Biochemist: The target is a DUF4440 domain-containing protein from Lysobacter: MAALGMTLALSGLTPLAAAAQDPMAAQHRHCEREFERTSEALGDAFARRDLNRFMAGFAEDAVQVNSLGQVLNGKPAITAFYRAVMANEYVFKRTLLAQTISQCSSAVVVDRIEFTIPSAGITLHAIDVANWARVRGQWRLSADTTTPIANP

The starting minibinder is: SRIEAILRGVADMLGVPYEELREGKIEFDPEALEAMPPEERRRYLIAIILYRSLMKQLREEERE

The two are predicted to dock like this:
């Protein structure tokens, strides 16, 4: 006859109490916000044609498969490619398609990008996959692939 | 050089010999461009734009 009263007494734990027992949760939220700021800053640097700020986001041993299908090994080779890209006036837009941040140590970002050269009347559509690693507290882009696609 | 390595990729994309591209002996056929599927034409035109930028940088590098 008192079964309903006992059921209510067993629901005392809240999500806040569970969070207080995971001391790494606050650190993970912090590093995830830092990643999101870093990823956004990289895209902003490309949009502004700021080569130095853009390349600062790359690891020294980063690898890229560029929109020409070439494999570029290392930050100096990737810099030469983007110096040539950024010599042109363009409009850059990206739309986040997928993002995974793993254990405050690695991340994968998939974007749809639109790269428009107004003087030529051309828009390239592509899927970009960026792989990031956190090394000594800093997020660095370790691998990047730009795959041209048909216009949606 | 790094610029030359990227130019070889441009030559491959454009389907032209690297040496002719490097020497500036390449003429682009407007009728062939018009005949391409639109996506292929866009990539080809981007390769041409990169070519111009890379050649400018290479000539500046050689003058120094």
């Amino acid at each position: 006859m008192a079964a309903l009263g006992m059921t209510l007494a067993l629901s005392g734990l809240t999500p806040l109490a569970a969070a207080a027992q995971d001391p790494m949760a606050a650190q993970h939220r912090h590093c995830e916000r830092e990643f999101e700021r870093t990823s956004e800053a990289l895209g902003d640097a490309f949009a502004r044609r700021d080569l130095n700020r853009f390349m600062a986001g790359f690891a020294e041993d980063a690898v890229q498969v560029n929109s020409l299908g070439q494999v570029l090994n290392g930050k100096p080779a990737i810099t030469a490619f983007y110096r040539a890209v950024m010599a042109n006036e363009y409009v850059f837009k990206r739309t986040l398609l997928a993002q995974t941040i793993s254990q405050c140590s690695s991340a994968v970002v998939v974007d749809r990008i639109e790269f428009t050269i107004p003087s030529a009347g051309i828009t390239l559509h592509a899927i970009d996959v960026a792989n990031w690693a956190r090394v000594r507290g800093q997020w660095r882009l370790s691998a990047d692939t730009t795959t041209p696609i048909a216009n949606p | 050089s790094r610029i030359e390595a990227i130019l070889r990729g441009v030559a491959d994309m454009l389907g032209v010999p690297y040496e002719e591209l490097r020497e500036g002996k390449i003429e682009f056929d407007p009728e062939a461009l018009e005949a391409m599927p639109p996506e292929e034409r866009r990539r080809y035109l981007i390769a041409i734009i990169l070519y111009r930028s890379l050649m400018k940088q290479l000539r500046e590098e050689e003058r120094e």

Structural biologist: Every structure and outcome here is a computed prediction, untested by experiment.

Biochemist: Would swapping the binder's isoleucine 49 to alanine and serine 53 to glutamate strengthen its grip?

Structural biologist: No, the predicted grip weakens greatly. Ile49 lies against the target's Asn88 and Ile117, while Ser53 touches its Ala84 and hydrogen-bonds to Asn88. The mutant has no reliable placement. Lost nonpolar surface or a poorly accommodated charge could be responsible.

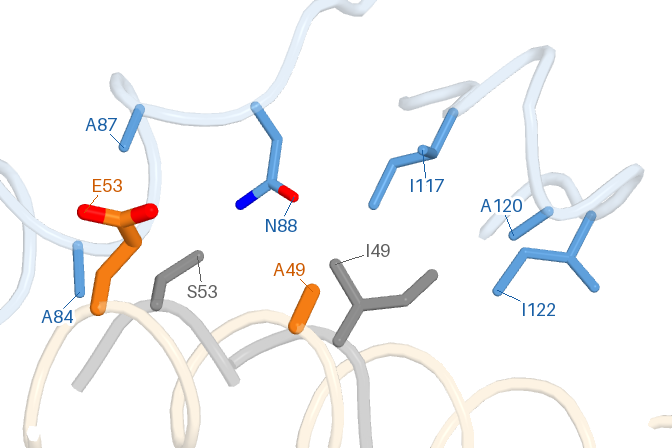
Isoleucine 49 to alanine and serine 53 to glutamate near target Ala84, Asn88 and Ile117, with old side chains gray, new ones orange and target residues blue. Throughout, dashed lines are the polar contacts of just the one model drawn; the text goes by what most predictions agree on, which may be fewer bonds.

Biochemist: Following leucine 54 to methionine, how does the binder compare with the parent sequence, our best so far?

Structural biologist: It is predicted to bind worse. Leu54 rests on the target's Ala84, and with methionine the complex becomes uncertain. A branched, less flexible side chain may fit better.

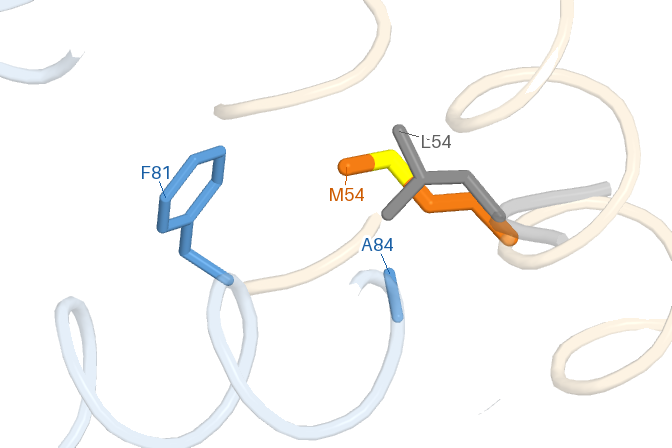
Leucine 54 to methionine near target Phe81 and Ala84.

Biochemist: Which way do serine 53 to asparagine and glutamine 57 to methionine shift affinity?

Structural biologist: Sharply upward, by prediction. Asn53 keeps serine's contacts, adds a hydrogen bond to the target's Ala84 backbone and reaches its Ala87. Met57 gives up glutamine's hydrogen bond to the target's Arg83 backbone but lies along Arg83 and Ala84. Either swap could drive the gain, and both enter the parent sequence.

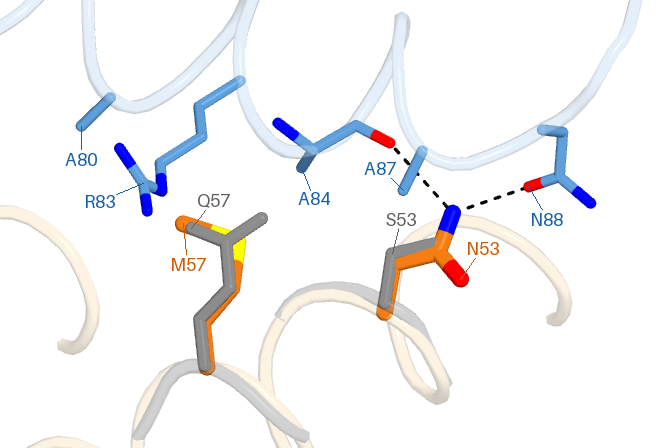
Serine 53 to asparagine and glutamine 57 to methionine near target Arg83, Ala84, Ala87 and Asn88.

Biochemist: How do glycine 9 to aspartate and arginine 43 to histidine alter the interaction?

Structural biologist: The modelled interaction is greatly diminished. Gly9 grazes the target's Leu68 and Gln70, and Arg43 meets its Pro148. No dependable pose remains. Aspartate may crowd a close approach, or histidine may lack arginine's reach.

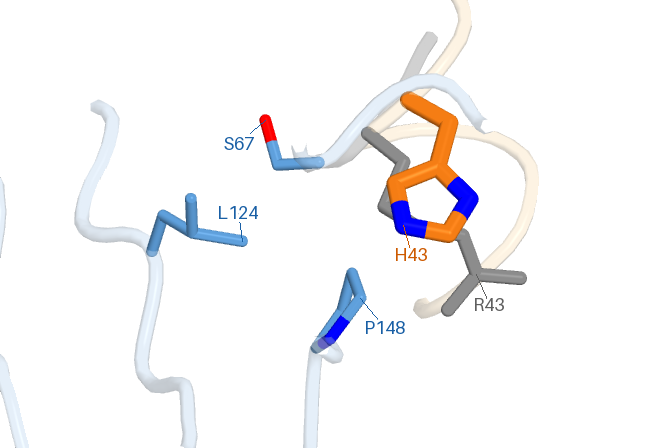
Arginine 43 to histidine near target Ser67, Leu124 and Pro148.

Biochemist: Does isoleucine 6 to leucine improve binding?

Structural biologist: No, it is predicted to be roughly neutral. Leucine keeps isoleucine's contacts with the target's Ala80 and Phe81 and also touches its Leu72. This nonpolar patch seems to accept either shape, and Ile6 stays.

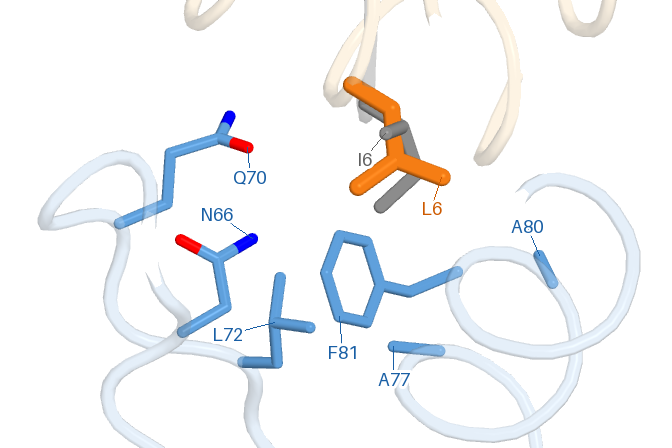
Isoleucine 6 to leucine near target Leu72, Ala80 and Phe81.

Biochemist: Would arginine 2 to glutamine with leucine 50 to alanine tighten the grip?

Structural biologist: No, the computed grip is far weaker. Arg2 touches the target's Pro76 and Ala77, and Leu50 covers its Leu68, Ala84 and Val85. The mutant cannot be placed with confidence. Alanine may leave a hydrophobic gap, though neither swap is isolated.

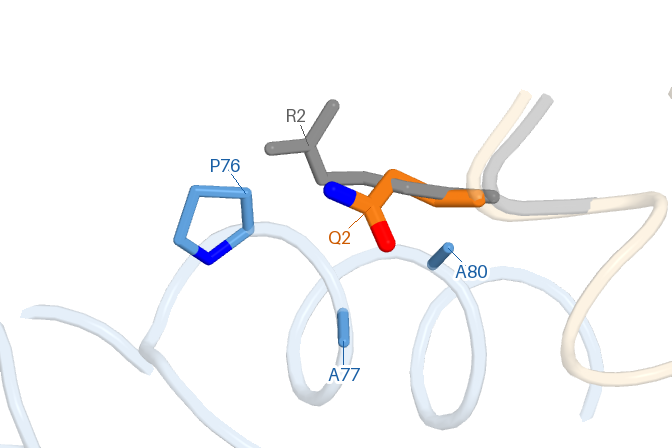
Arginine 2 to glutamine near target Pro76, Ala77 and Ala80.

Biochemist: After isoleucine 46 to phenylalanine, how does the binder compare with the parent sequence?

Structural biologist: It is predicted to bind far better. In the parent, Ile46 touches the target's Ile122, whereas the ring reaches its Phe115, Ile117 and Leu124, probably filling that hydrophobic surface more completely. The binder's Glu39 also gains a hydrogen bond to the target's Asn151 backbone. This becomes the parent sequence.

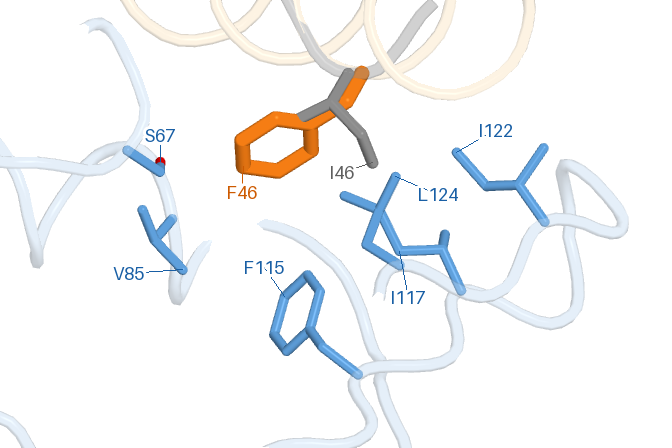
Isoleucine 46 to phenylalanine near target Phe115, Ile117, Ile122 and Leu124.

Biochemist: Where does affinity go with isoleucine 6 to leucine plus leucine 45 to lysine?

Structural biologist: Predicted affinity stays about level. Leu6 again adds the target's Leu72, and Lys45 touches its Ile122 as leucine does, presumably through the hydrocarbon part of its side chain. The binder's Met57 also reaches the target's Ala80. Neither swap is kept.

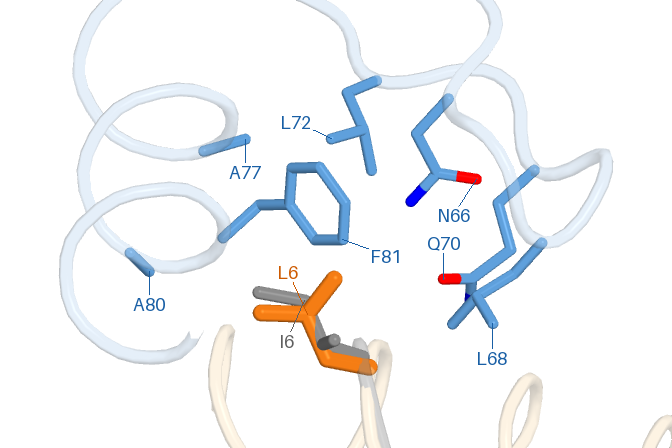
Isoleucine 6 to leucine near target Leu72, Ala80 and Phe81.

Biochemist: What do arginine 2 to valine and arginine 42 to glutamine do to the interaction?

Structural biologist: They leave it essentially unaltered in the prediction. Val2 keeps the target's Ala77 but loses its Pro76. Gln42 stays against the target's Ile122 and adds a hydrogen bond to its Thr123 backbone. Neither positive charge looks essential, but the parent sequence stands.

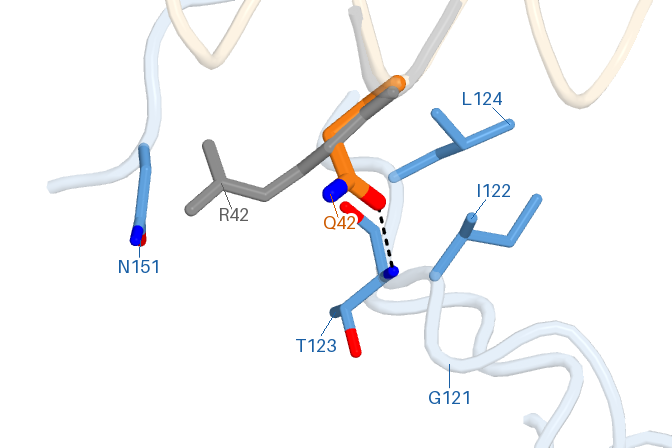
Arginine 42 to glutamine near target Ile122 and Thr123.

Biochemist: Does leucine 58 to tyrosine improve binding?

Structural biologist: No, it makes predicted binding worse. Neither side chain touches the target consistently, so the contacts don't explain the loss.

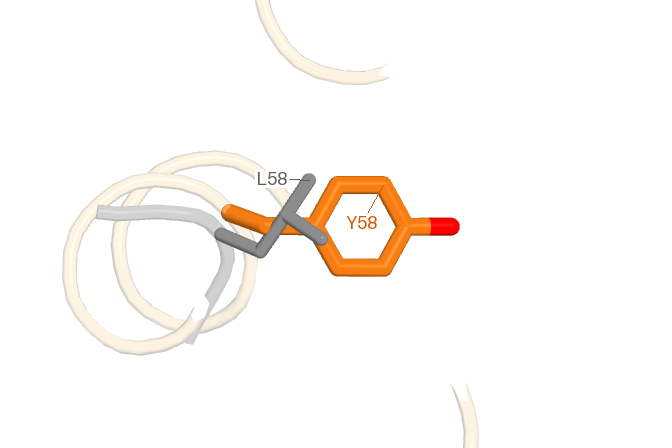
Leucine 58 to tyrosine, with no target residue near enough to draw.

Biochemist: Would isoleucine 6 to lysine strengthen the grip?

Structural biologist: No, the expected grip is much weaker. Isoleucine's fit against the target's Ala80 and Phe81 gives way to an uncertain complex. Pushing a charge into that nonpolar patch is probably costly.

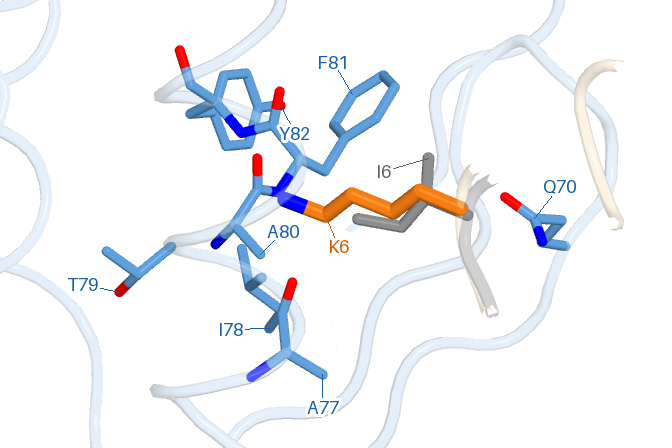
Isoleucine 6 to lysine, overlaid on the earlier design's pose, near target Ala77, Ala80 and Phe81.

Biochemist: Following arginine 42 to glutamate, how does the mutant compare?

Structural biologist: It is predicted to bind comparably. Glu42 retains the contact with the target's Ile122 and hydrogen-bonds to its Thr123 backbone. The sign of the charge seems to matter little here, and Arg42 stays.

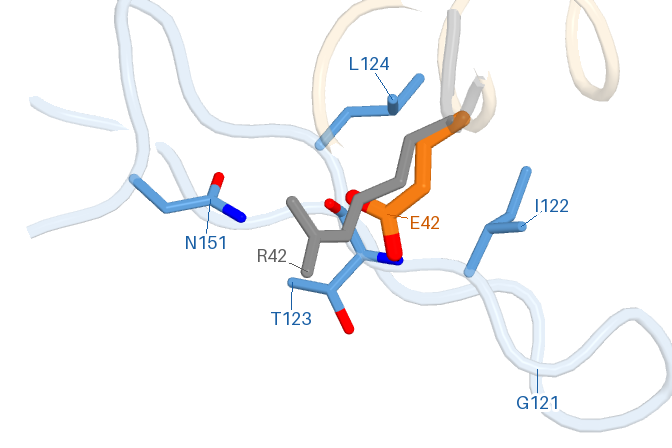
Arginine 42 to glutamate near target Ile122 and Thr123.

Biochemist: In which direction do alanine 5 to serine and isoleucine 6 to lysine move affinity?

Structural biologist: Steeply downward, in the prediction. In the parent, the backbone of Ala5 hydrogen-bonds to the target's Gln70, beside Ile6 on its nonpolar patch. The mutant finds no trustworthy pose. Lys6 alone gives a large predicted loss, so serine's effect is hidden.

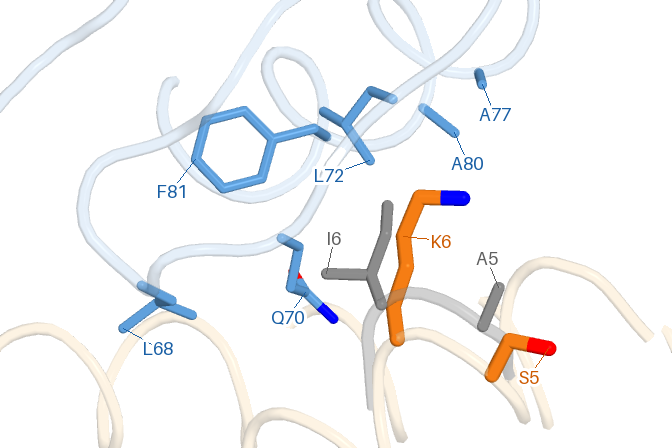
Alanine 5 to serine and isoleucine 6 to lysine near target Gln70, Ala80 and Phe81.

Biochemist: How do isoleucine 6 to threonine and leucine 50 to isoleucine change the interaction?

Structural biologist: The computed interaction is diminished. Thr6 keeps the target's Phe81 but loses its Ala80. Ile50 keeps the target's Ala84 and Val85 but loses its Leu68, which the binder's Phe46 now touches. Thinner hydrophobic coverage at either site could explain the drop.

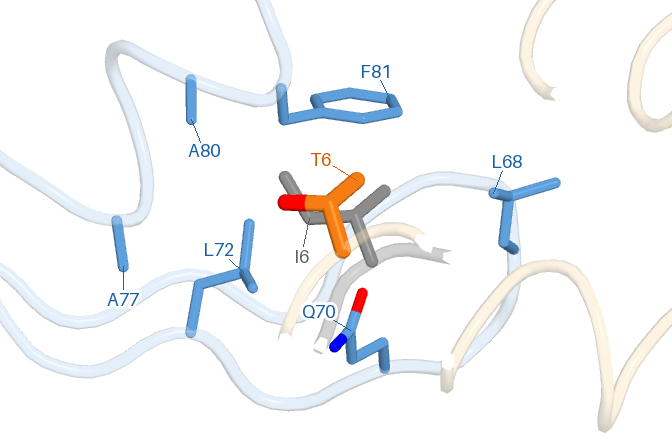
Isoleucine 6 to threonine near target Ala80 and Phe81.

Biochemist: Does alanine 5 to glutamine with asparagine 53 to phenylalanine improve binding?

Structural biologist: No, predicted binding is far worse, with no convincing pose. A ring cannot make Asn53's hydrogen bonds to the target's Ala84 and Asn88, and Gln5 might crowd the target's Gln70. Their effects can't be separated.

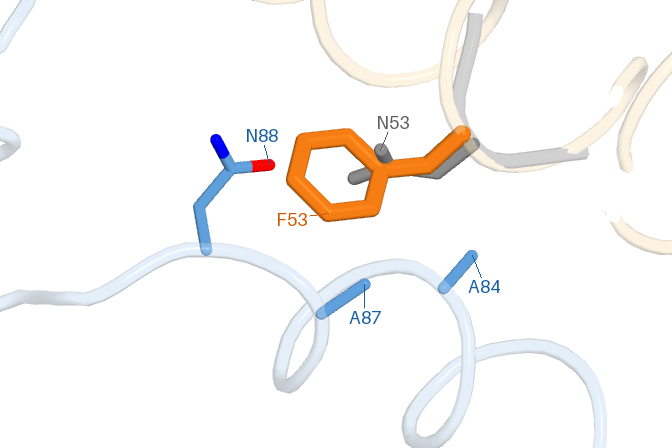
Asparagine 53 to phenylalanine, overlaid on the earlier design's pose, near target Ala84, Ala87 and Asn88.

Biochemist: Would isoleucine 6 to methionine and arginine 42 to alanine firm up the grip?

Structural biologist: No, the modelled grip weakens greatly. Yet Met6 still touches the target's Ala80 and Phe81, and Ala42 its Ile122. The contacts don't account for this drop or say which swap causes it.

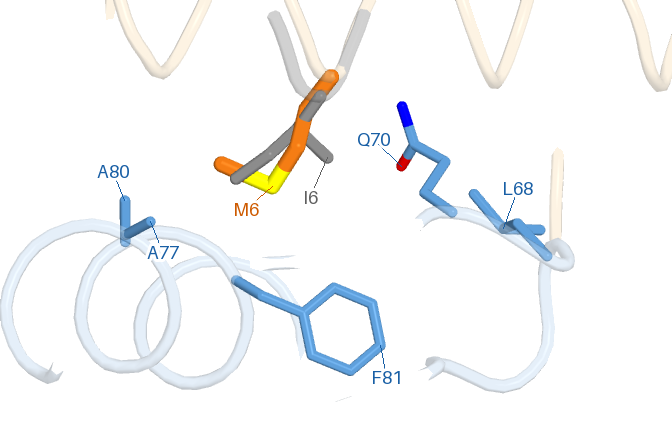
Isoleucine 6 to methionine near target Ala80 and Phe81.

Biochemist: Following methionine 13 to phenylalanine and leucine 45 to lysine, how does the binder compare?

Structural biologist: It is predicted to bind better, and both swaps are kept. Phe13 takes over methionine's contact with the target's Leu68, and Lys45 maintains leucine's with its Ile122. The binder's Val10 now also meets Leu68, and its Arg43 hydrogen-bonds to the target's Ser67 backbone, while its Glu39 loses the bond to the target's Asn151. Since the earlier Lys45 mutant is neutral, the ring may be what helps, but it is never tried alone.

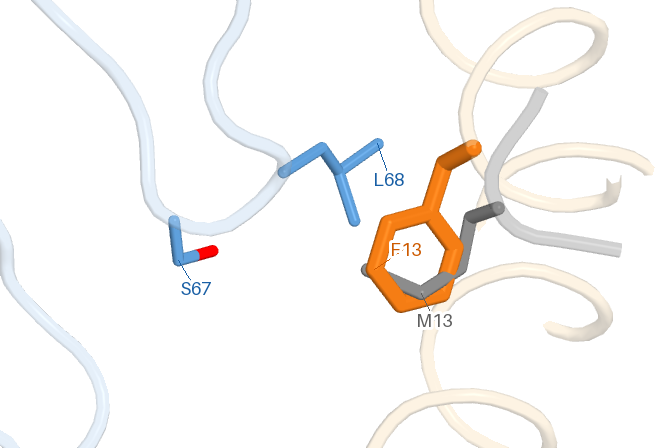
Methionine 13 to phenylalanine near target Ser67 and Leu68.

Biochemist: Which design is best overall?

Structural biologist: That last mutant, carrying Phe13, Lys45, Phe46, Asn53 and Met57. It has a confidently modelled interface and is predicted to bind far better than the start: SRIEAILRGVADFLGVPYEELREGKIEFDPEALEAMPPEERRRYKFAIILYRNLMKMLREEERE

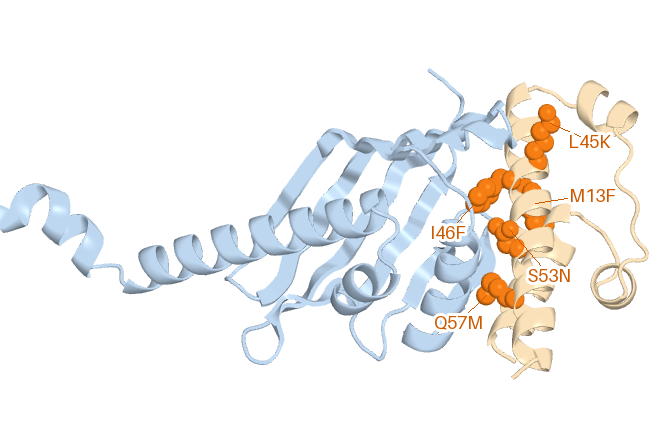
The whole final complex, with the target pale blue, the binder pale orange and side chains that differ from the start as orange spheres.

Biochemist: What does this target want from a binder?

Structural biologist: The predictions favor hydrophobic coverage from the binder's first and fourth helices. On the first, position 6 suits isoleucine or leucine against the target's Ala80 and Phe81, while Val10 and Phe13 cover its Leu68. On the fourth, the clearest single gain is phenylalanine at 46, against the target's Phe115, Ile117 and Leu124. Ile49, Leu50 and Leu54 continue that nonpolar face, and Asn53 with Met57 is favored as a pair, supplying hydrogen bonds and close contact along the target's stretch from Arg83 to Asn88.

Binder positions 2, 42 and 45 look more permissive, although an added hydrogen bond from 42 brings no predicted gain. The predictions argue against lysine at 6, methionine at 54 and tyrosine at 58. On weaker evidence from paired swaps, they also discourage shrinking 49 or 50, placing glutamate or phenylalanine at 53, and combining aspartate at 9 with histidine at 43.